The target was UPF0297 protein CHY_0540 from Carboxydothermus hydrogenoformans.

Target sequence: MGEDMEKTMRFGFDKEKNTKHKALLLTIYEALQEKGYNPINQLVGYLLSGDPAYITSHKNARNLIRKIERDELLEELLKVYLERE

Starting antibody Fv, numbered sequentially along each chain: VH: EVQLVESGGGLVQPGGSLRLSCAASGFTIDDSEMNWVRQAPGKGLEWVGEIENNPKDGTTHYAESVKGRFTISRDDSKNSLYLQMNSLKTEDTAVYYCARQEIEVDESGDDVEYLDPWGQGTTVTVSS VL: DIVMTQTPLSLSVTPGQPASISCKSSQSVQDIFGVTFLNWVLQKPGQSPQRLIYEVSNRDSGVPDRFSGSGSGTDFTLKISRVEAEDVGVYYCMQDFAGFTFGQGTKLEIK

Modelled complex:
């Protein structure tokens, strides 16, 4: 996960021109993983509900997720998915 | 009023077990991160472990000194937190507190977390 | 686990004199925005701990301005500019970035 994920982040960062969400999401993902959650399940729970309790307080991740507008994040994810070739 | 009351402390021999309880009132325990902290006689505070709040079952985490021997659980129907202590050692002798992780919002809108309230403590003595 | 190391473990201070307590964390307690999760708490005799300082230098509500916190990186300091009789107790540094961990405590006494 380390080097391959770092490469993917840098490539996505340059391609998307929107980097504020990627670094925050990776930090939150790692905090959730360190606390033994499935990070994707917790992030999906947050996105569907808006309840920040899905996100661990570990390493301040709960506050970090509050800095991301859910609709902006969803829009970014859809653009990345639909524009990928 | 928000309040926590511990119980279940006592005298136990090394290798024994005890179960501590922490009853909460004035708030719902499953909405909060809950912690156990202990204080050995004449010593400082030592964090023991936590259970996180989470809509899909919060995870538990422990200090290295108790990992594998202590288990934190909660019973939402009784609004109570528990600490199951197994394979007790003389080093586990302490007053045990439960504490809620309270959230305040700072001037920037960020959550600032700290332990409040604390219970009154229950004493565990592990002695031959 | 993040280990918090406090010095000194005991202070005996003449009323009106300053006091200083040092704390070192074994690793960073700072998030990606630069917020540092270092706190100072006081446990007065017979009481539960109360927070004095959060995020290195912010005084909690009702804490006198003779208390000040400072530091950067992994090195932090609590200062009391003029110790008063009511300041007696045990002072802990504590991090709440990754779980909670406390320093060993510094017992403050009046001479």
């Amino acid at each position: 996960m380390g080097e391959d994920m770092e490469k993917t982040m840098r490539f996505g960062f340059d391609k998307e021109k929107n980097t504020k969400h990627k670094a925050l999401l990776l930090t939150i993902y790692e905090a959730l993983q360190e606390k033994g959650y499935n990070p994707i399940n917790q992030l999906v729970g947050y996105l569907l509900s808006g309840d920040p309790a899905y996100i661990t307080s570990h390493k301040n991740a709960r506050n970090l997720i509050r800095k991301i507008e859910r609709d902006e994040l969803l829009e970014e994810l859809l653009k990345v998915y639909l524009e990928r070739e | 009023e928000v309040q926590l009351v511990e119980s279940g402390g006592g005298l136990v021999q090394p290798g024994g077990s005890l179960r501590l309880s922490c009853a909460a009132s004035g708030f719902t325990i499953d909405d909060s991160e809950m912690n156990w902290v202990r204080q050995a006689p004449g010593k400082g505070l030592e964090w023991v472990g936590e259970i996180e709040n989470n809509p899909k079952d919060g995870t538990t985490h422990y200090a290295e000194s108790v990992k594998g021997r202590f288990t934190i659980s909660r019973d939402d129907s009784k609004n109570s937190l528990y600490l199951q202590m197994n394979s007790l050692k003389t080093e586990d002798t302490a007053v045990y507190y439960c504490a809620r992780q309270e959230i305040e919002v700072d001037e920037s809108g960020d959550d600032v977390e700290y332990l409040d309230p604390w219970g009154q403590g229950t004493t565990v003595t592990v002695s031959s | 686990d993040i280990v918090m190391t406090q010095t000194p473990l005991s202070l005996s201070v003449t009323p009106g004199q300053p006091a200083s307590i040092s704390c070192k964390s074994s690793q960073s307690v700072q998030d990606i925005f630069g917020v540092t999760f270092l706190n100072w708490v006081l446990q007065k005799p017979g009481q539960s701990p109360q927070r004095l300082i959060y995020e290195v230098s912010n005084r909690d509500s009702g804490v006198p301005d003779r208390f000040s916190g400072s530091g950067s990186g992994t090195d932090f300091t609590l200062k009391i500019s003029r110790v008063e009789a009511e300041d007696v107790g045990v002072y802990y540094c504590m991090q709440d970035f990754a779980g909670f961990t406390f320093g060993q405590g510094t017992k403050l006494e009046i001479k």

All structures and effects on binding were computed, not measured, with each outcome reflecting how a predicted interface was rated.

Trial 1 put leucine in place of VH Asn54, and the modelled interaction got weaker. The asparagine had hydrogen-bonded to target Gln42 and the backbone of Ala53 and Tyr54. Leucine lay against target Tyr37, Tyr54, Ile55 and Thr56, but this nonpolar contact apparently could not replace those bonds. The starting design remained the template.

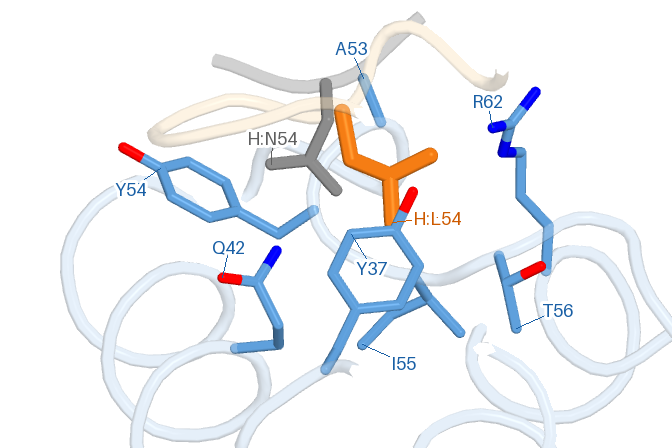
Leucine (orange) in place of VH Asn54 (gray), with target residues including Tyr37, Gln42, Ala53 and Tyr54 in blue. Here and below, any dashes link polar atoms that lie close in one sampled model; the text follows the consensus of the predictions, so the two can differ.

Trial 2 combined leucines in place of VH Lys56 and VH Ile103, with no clear predicted change. Leu56 rested on target Tyr54 as lysine had, suggesting that this contact needed no charge. Leu103 only grazed target Arg66, where isoleucine had made no lasting contact.

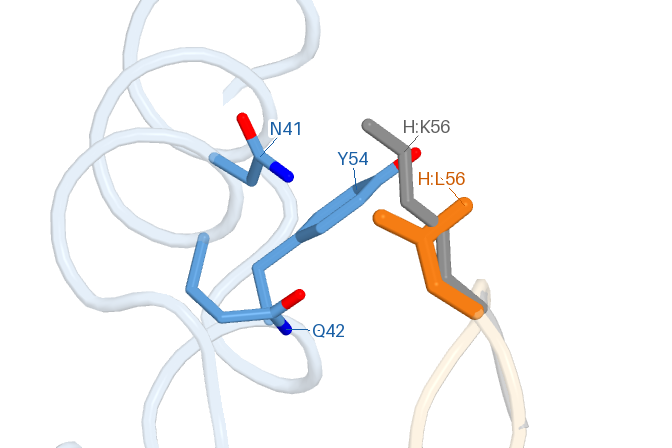
Leucine in place of VH Lys56, with target Asn41, Gln42 and Tyr54.

In trial 3, valine in place of VH Pro55 was disfavored by the calculation. Both residues contacted target Ala53 and Tyr54, but VH Glu33 and Glu52 lost their hydrogen bonds to target Ser57 and Thr56, respectively. Proline's constrained backbone may have helped position its neighbors.

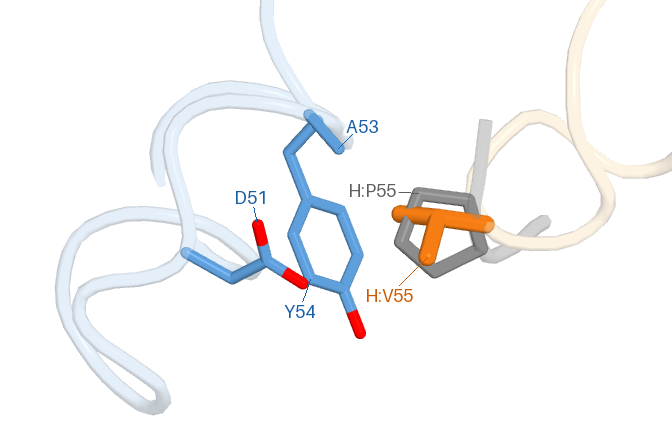
Valine in place of VH Pro55, with target Asp51, Ala53 and Tyr54.

Trial 4 paired alanine in place of VH Pro55 with tyrosine in place of VL Phe97, and underperformed in silico. Alanine gave up proline's contacts with target Ala53 and Tyr54, whereas VL Tyr97 kept the packing and backbone hydrogen bond to target Lys59. The contacts pointed toward the VH change, although neither mutation was isolated.

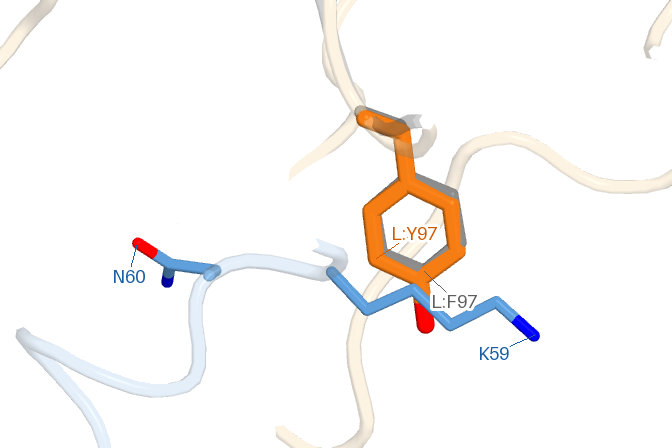
Tyrosine in place of VL Phe97, with target Lys59 and Asn60.

Valine in place of VH Thr59, in trial 5, was computed to be neutral. It lost threonine's hydrogen bond to the backbone of target Lys35 but packed against that residue, perhaps in compensation, and preserved the contacts with target Tyr37.

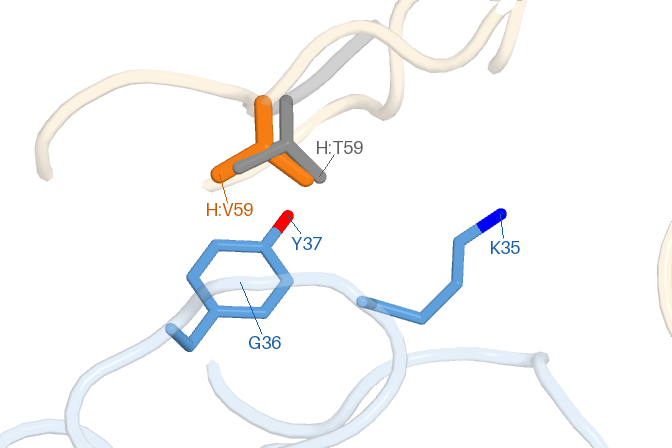
Valine in place of VH Thr59, with target Lys35, Gly36 and Tyr37.

Trial 6 introduced tryptophan in place of VH Asn53 and left the modelled interaction about level. The ring turned a marginal contact with target Ala53 into packing, but VH His61 lost contacts with target Lys35, possibly offsetting this.

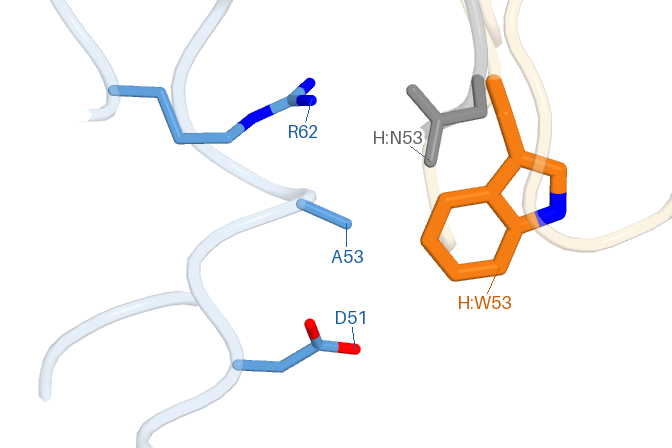
Tryptophan in place of VH Asn53, with target Asp51, Ala53 and Arg62.

In trial 7, isoleucine in place of VL Phe33 gave a predicted gain and entered the template. Phenylalanine had spanned target Leu24, Leu64 and Lys67. Isoleucine touched only Leu64, while neighboring VL Ile32 now reached target Ala23. A smaller hydrophobic side chain may have let CDR-L1 settle better against these helices.

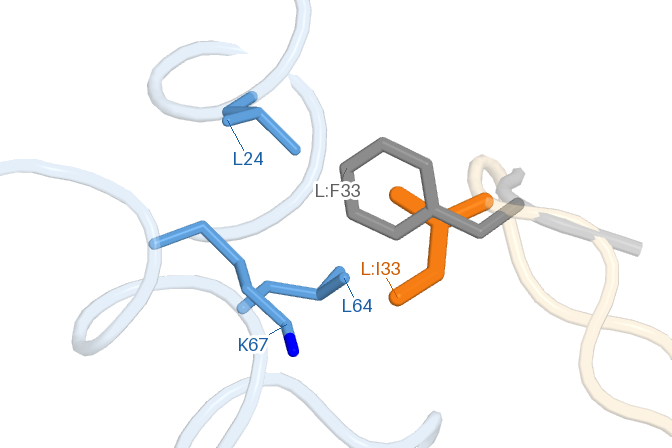
Isoleucine in place of VL Phe33, with target Leu24, Leu64 and Lys67.

Trial 8 combined leucine in place of VH Lys56 with tyrosine in place of VL Phe97, and slightly outperformed the template in silico. Both were carried forward. Leucine retained the contact with target Tyr54, and tyrosine those with target Lys59, so the contacts neither explained the gain nor singled out either mutation.

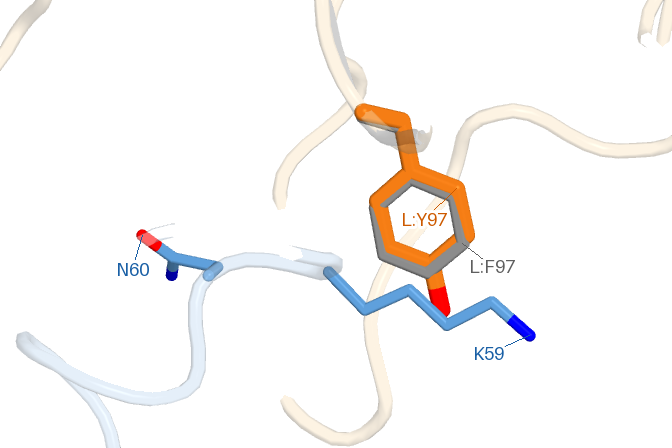
Tyrosine in place of VL Phe97, with target Lys59 and Asn60.

Asparagine in place of VH Glu113 made little computed difference in trial 9. Glutamate had only brushed target Ser57, and asparagine found no stable partner. Elsewhere, a salt bridge to target Lys67 disappeared as hydrogen bonds formed between VH Asn53 and target Arg62.

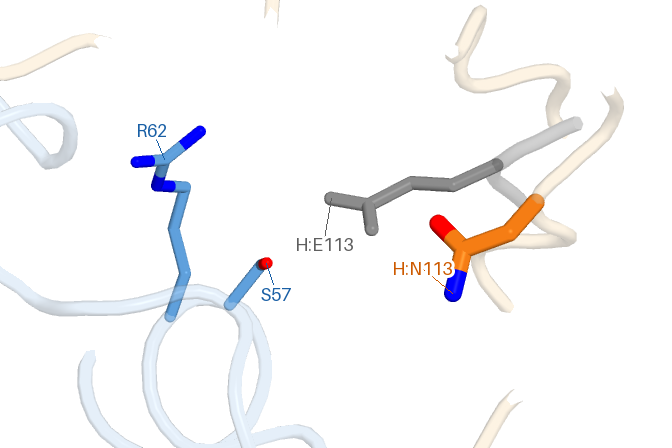
Asparagine in place of VH Glu113, with target Ser57 and Arg62.

Trial 10 put leucine in place of VH Glu113, and the calculation showed no preference. Like glutamate, leucine scarcely reached target Ser57. Tolerance of charged, polar and nonpolar residues suggested that this position contributed little in this template.

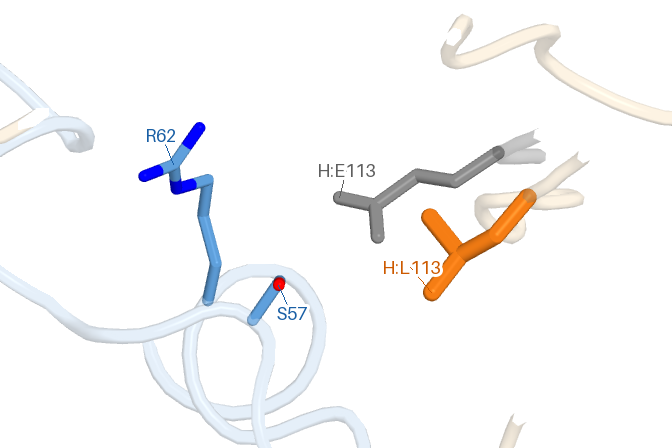
Leucine in place of VH Glu113, with target Ser57 and Arg62.

In trial 11, phenylalanine in place of VL Ile33 with tryptophan in place of VL Tyr97 was computed to be unfavorable. Phenylalanine regained target Leu24 and Lys67, but VL Ile32 lost target Ala23 and Leu64. Tryptophan kept tyrosine's contacts with target Lys59. The result agreed with trial 7, though tryptophan's share remained unknown.

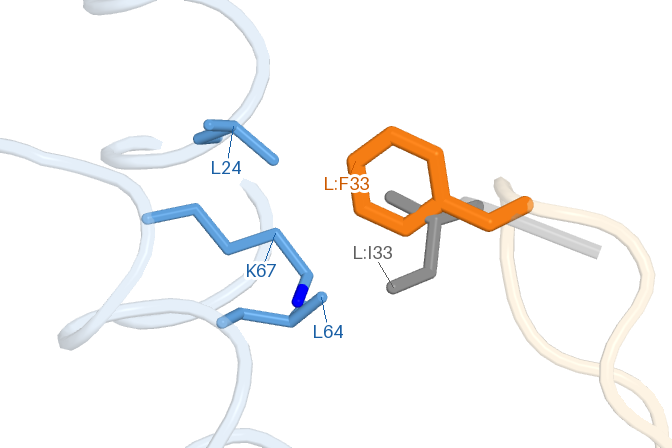
Phenylalanine in place of VL Ile33, with target Leu24, Leu64 and Lys67.

Trial 12, with valine in place of VH Gly58, roughly matched the template in silico. Glycine had lain at the edge of target Tyr37, and valine made no persistent contact. Nearby CDR-H2 hydrogen bonds rearranged without evident benefit.

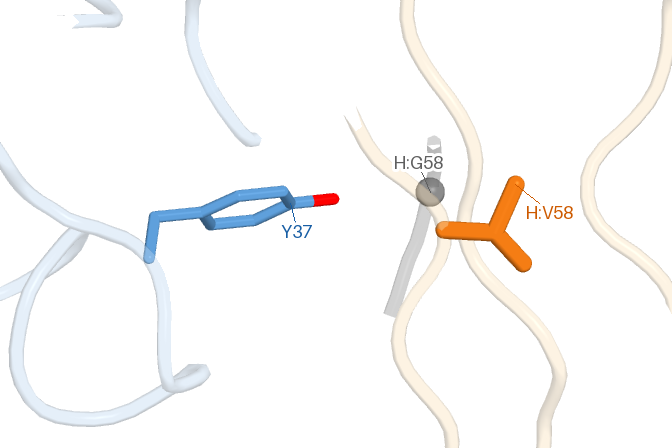
Valine in place of VH Gly58, with target Tyr37.

Glutamate in place of VH Asn53 brought a slight predicted loss in trial 13. It formed a salt bridge with target Arg62, which asparagine had hardly touched, but VH Glu33 lost both its own bridge to that arginine and its hydrogen bond to target Ser57. The two carboxylates may have competed for one partner.

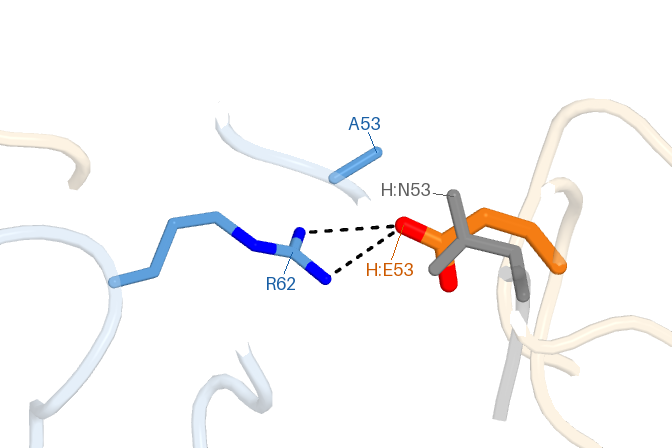
Glutamate in place of VH Asn53, with target Ala53 and Arg62.

Trial 14 put leucines in place of VH Asp110 and VL Asp31, and the modelled interaction got much weaker. VH Leu110 exchanged a salt bridge to target Lys67 for packing on target Asn63. VL Leu31 contacted target Asn60 and Leu64 but could not hydrogen-bond to Asn60 as aspartate had. Either polar loss, or both, could have been responsible.

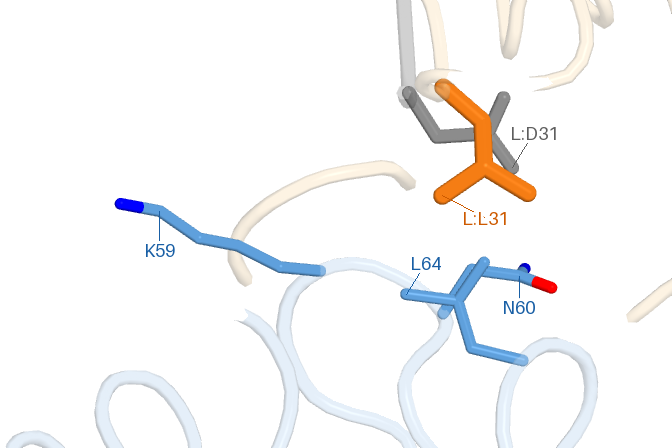
Leucine in place of VL Asp31, with target Lys59, Asn60 and Leu64.

In trial 15, glutamine in place of VL Tyr97 was strongly disfavored by the calculation. The backbone hydrogen bond to target Lys59 survived, but neither VL Gln97 nor VL Ala98 packed against that lysine. An aromatic face probably suited its long aliphatic stem better than a flexible amide did.

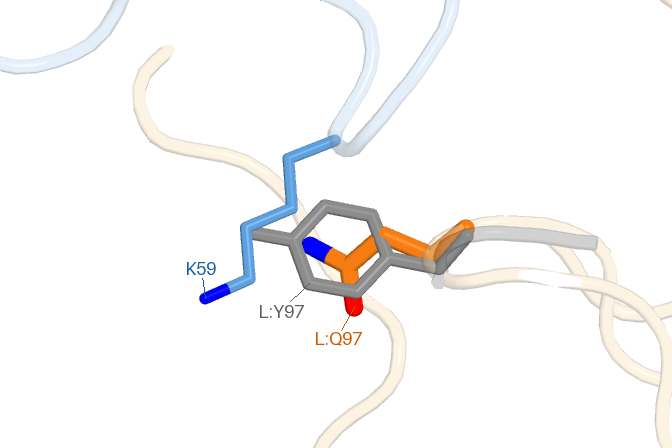
Glutamine in place of VL Tyr97, with target Lys59.

Trial 16 joined tryptophan in place of VH Asn54 with glutamine in place of VL Ile33, for a predicted loss. Tryptophan forfeited the hydrogen bonds to target Gln42, Ala53 and Tyr54 and merely skimmed the surface. Glutamine kept target Leu64 and added Lys67. The lost bonds echoed trial 1, although the two effects were not separated.

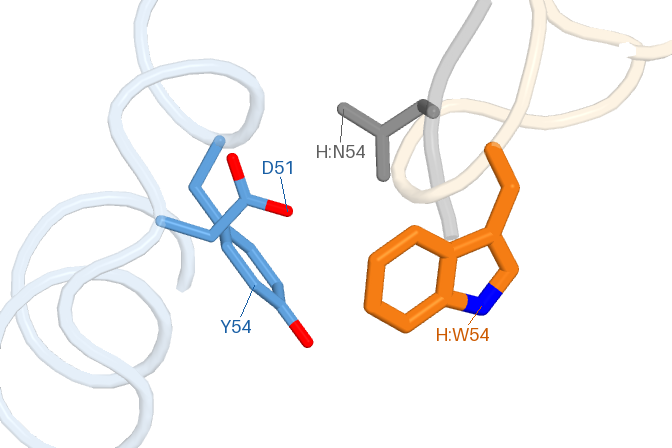
Tryptophan in place of VH Asn54, with target Asp51 and Tyr54 and the previous binder overlaid on the new pose.

Aspartate in place of VH Ile103 was neutral in silico in trial 17. A glancing contact with target Arg62 became a salt bridge, and CDR-H3 gained contacts with target Arg66. The contacts did not explain why no gain followed.

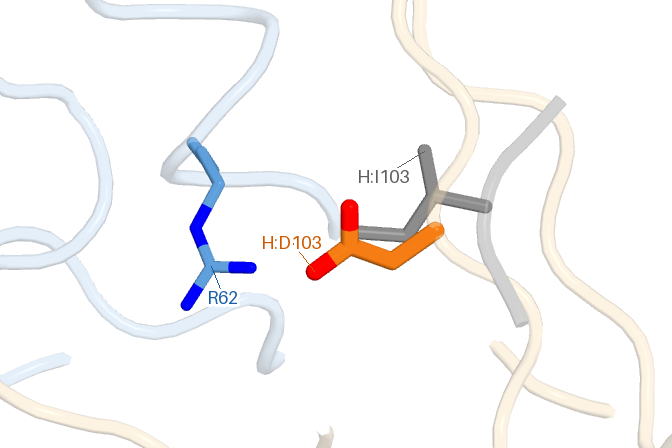
Aspartate in place of VH Ile103, with target Arg62.

Trial 18 combined alanine in place of VH Pro55 with tyrosine in place of VH Gln101, leaving the prediction essentially unchanged. Alanine kept target Ala53 and Tyr54 and added a backbone hydrogen bond to target Gln42, while tyrosine packed against target Ser57, which glutamine had only approached. VH Glu52 lost its hold on target Tyr37, perhaps cancelling these additions.

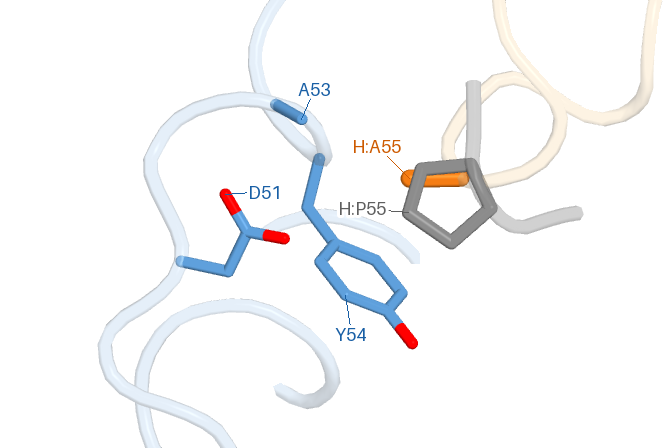
Alanine in place of VH Pro55, with target Asp51, Ala53 and Tyr54.

In trial 19, leucine in place of VL Phe37 made the modelled interaction slightly stronger and was retained. Both side chains lay against target Asn60. Elsewhere, VL Ile33 reached target Lys67 and VH Glu113 formed a salt bridge with target Arg62, while VL Ala98 left target Lys59. The benefit may therefore have been indirect.

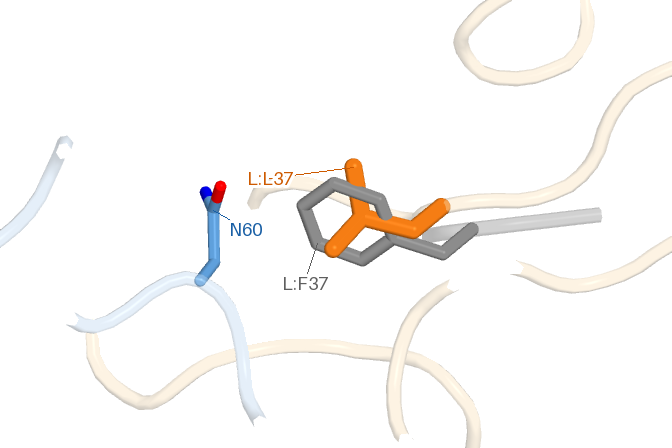
Leucine in place of VL Phe37, with target Asn60.

The best design came from trial 19 and carried leucine in place of VH Lys56, isoleucine in place of VL Phe33, leucine in place of VL Phe37 and tyrosine in place of VL Phe97. It far outperformed the starting design in silico, and its interface was predicted with moderate confidence.

Final sequence: VH: EVQLVESGGGLVQPGGSLRLSCAASGFTIDDSEMNWVRQAPGKGLEWVGEIENNPLDGTTHYAESVKGRFTISRDDSKNSLYLQMNSLKTEDTAVYYCARQEIEVDESGDDVEYLDPWGQGTTVTVSS VL: DIVMTQTPLSLSVTPGQPASISCKSSQSVQDIIGVTLLNWVLQKPGQSPQRLIYEVSNRDSGVPDRFSGSGSGTDFTLKISRVEAEDVGVYYCMQDYAGFTFGQGTKLEIK

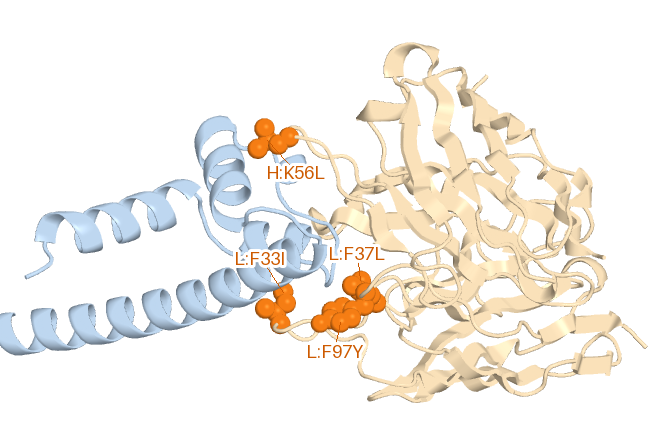
The final complex, with the target in pale blue, the binder in pale orange and the mutated side chains as orange spheres.

Overall, the predictions favored an aromatic residue at VL 97 against target Lys59, and aliphatic residues over phenylalanine at VL 33 and VL 37, facing target Leu64 and Asn60. In VH they favored Asn54, hydrogen-bonded to target Gln42 and the Ala53 and Tyr54 backbone, followed by proline at 55 and leucine or lysine at 56 against target Tyr54. They also favored keeping the aspartate pair at VH 110 and VL 31, facing target Lys67 and Asn60, though these were changed only together. VH Glu33, Glu50, Glu52 and Asp111 supplied further polar contacts to target Arg62, Lys35, Tyr37 and Arg66, respectively, but were never varied.

The calculations argued against hydrophobic residues at VH 54, valine at VH 55 and especially glutamine at VL 97. Extra acidic residues near target Arg62 brought no predicted benefit, even when they formed salt bridges.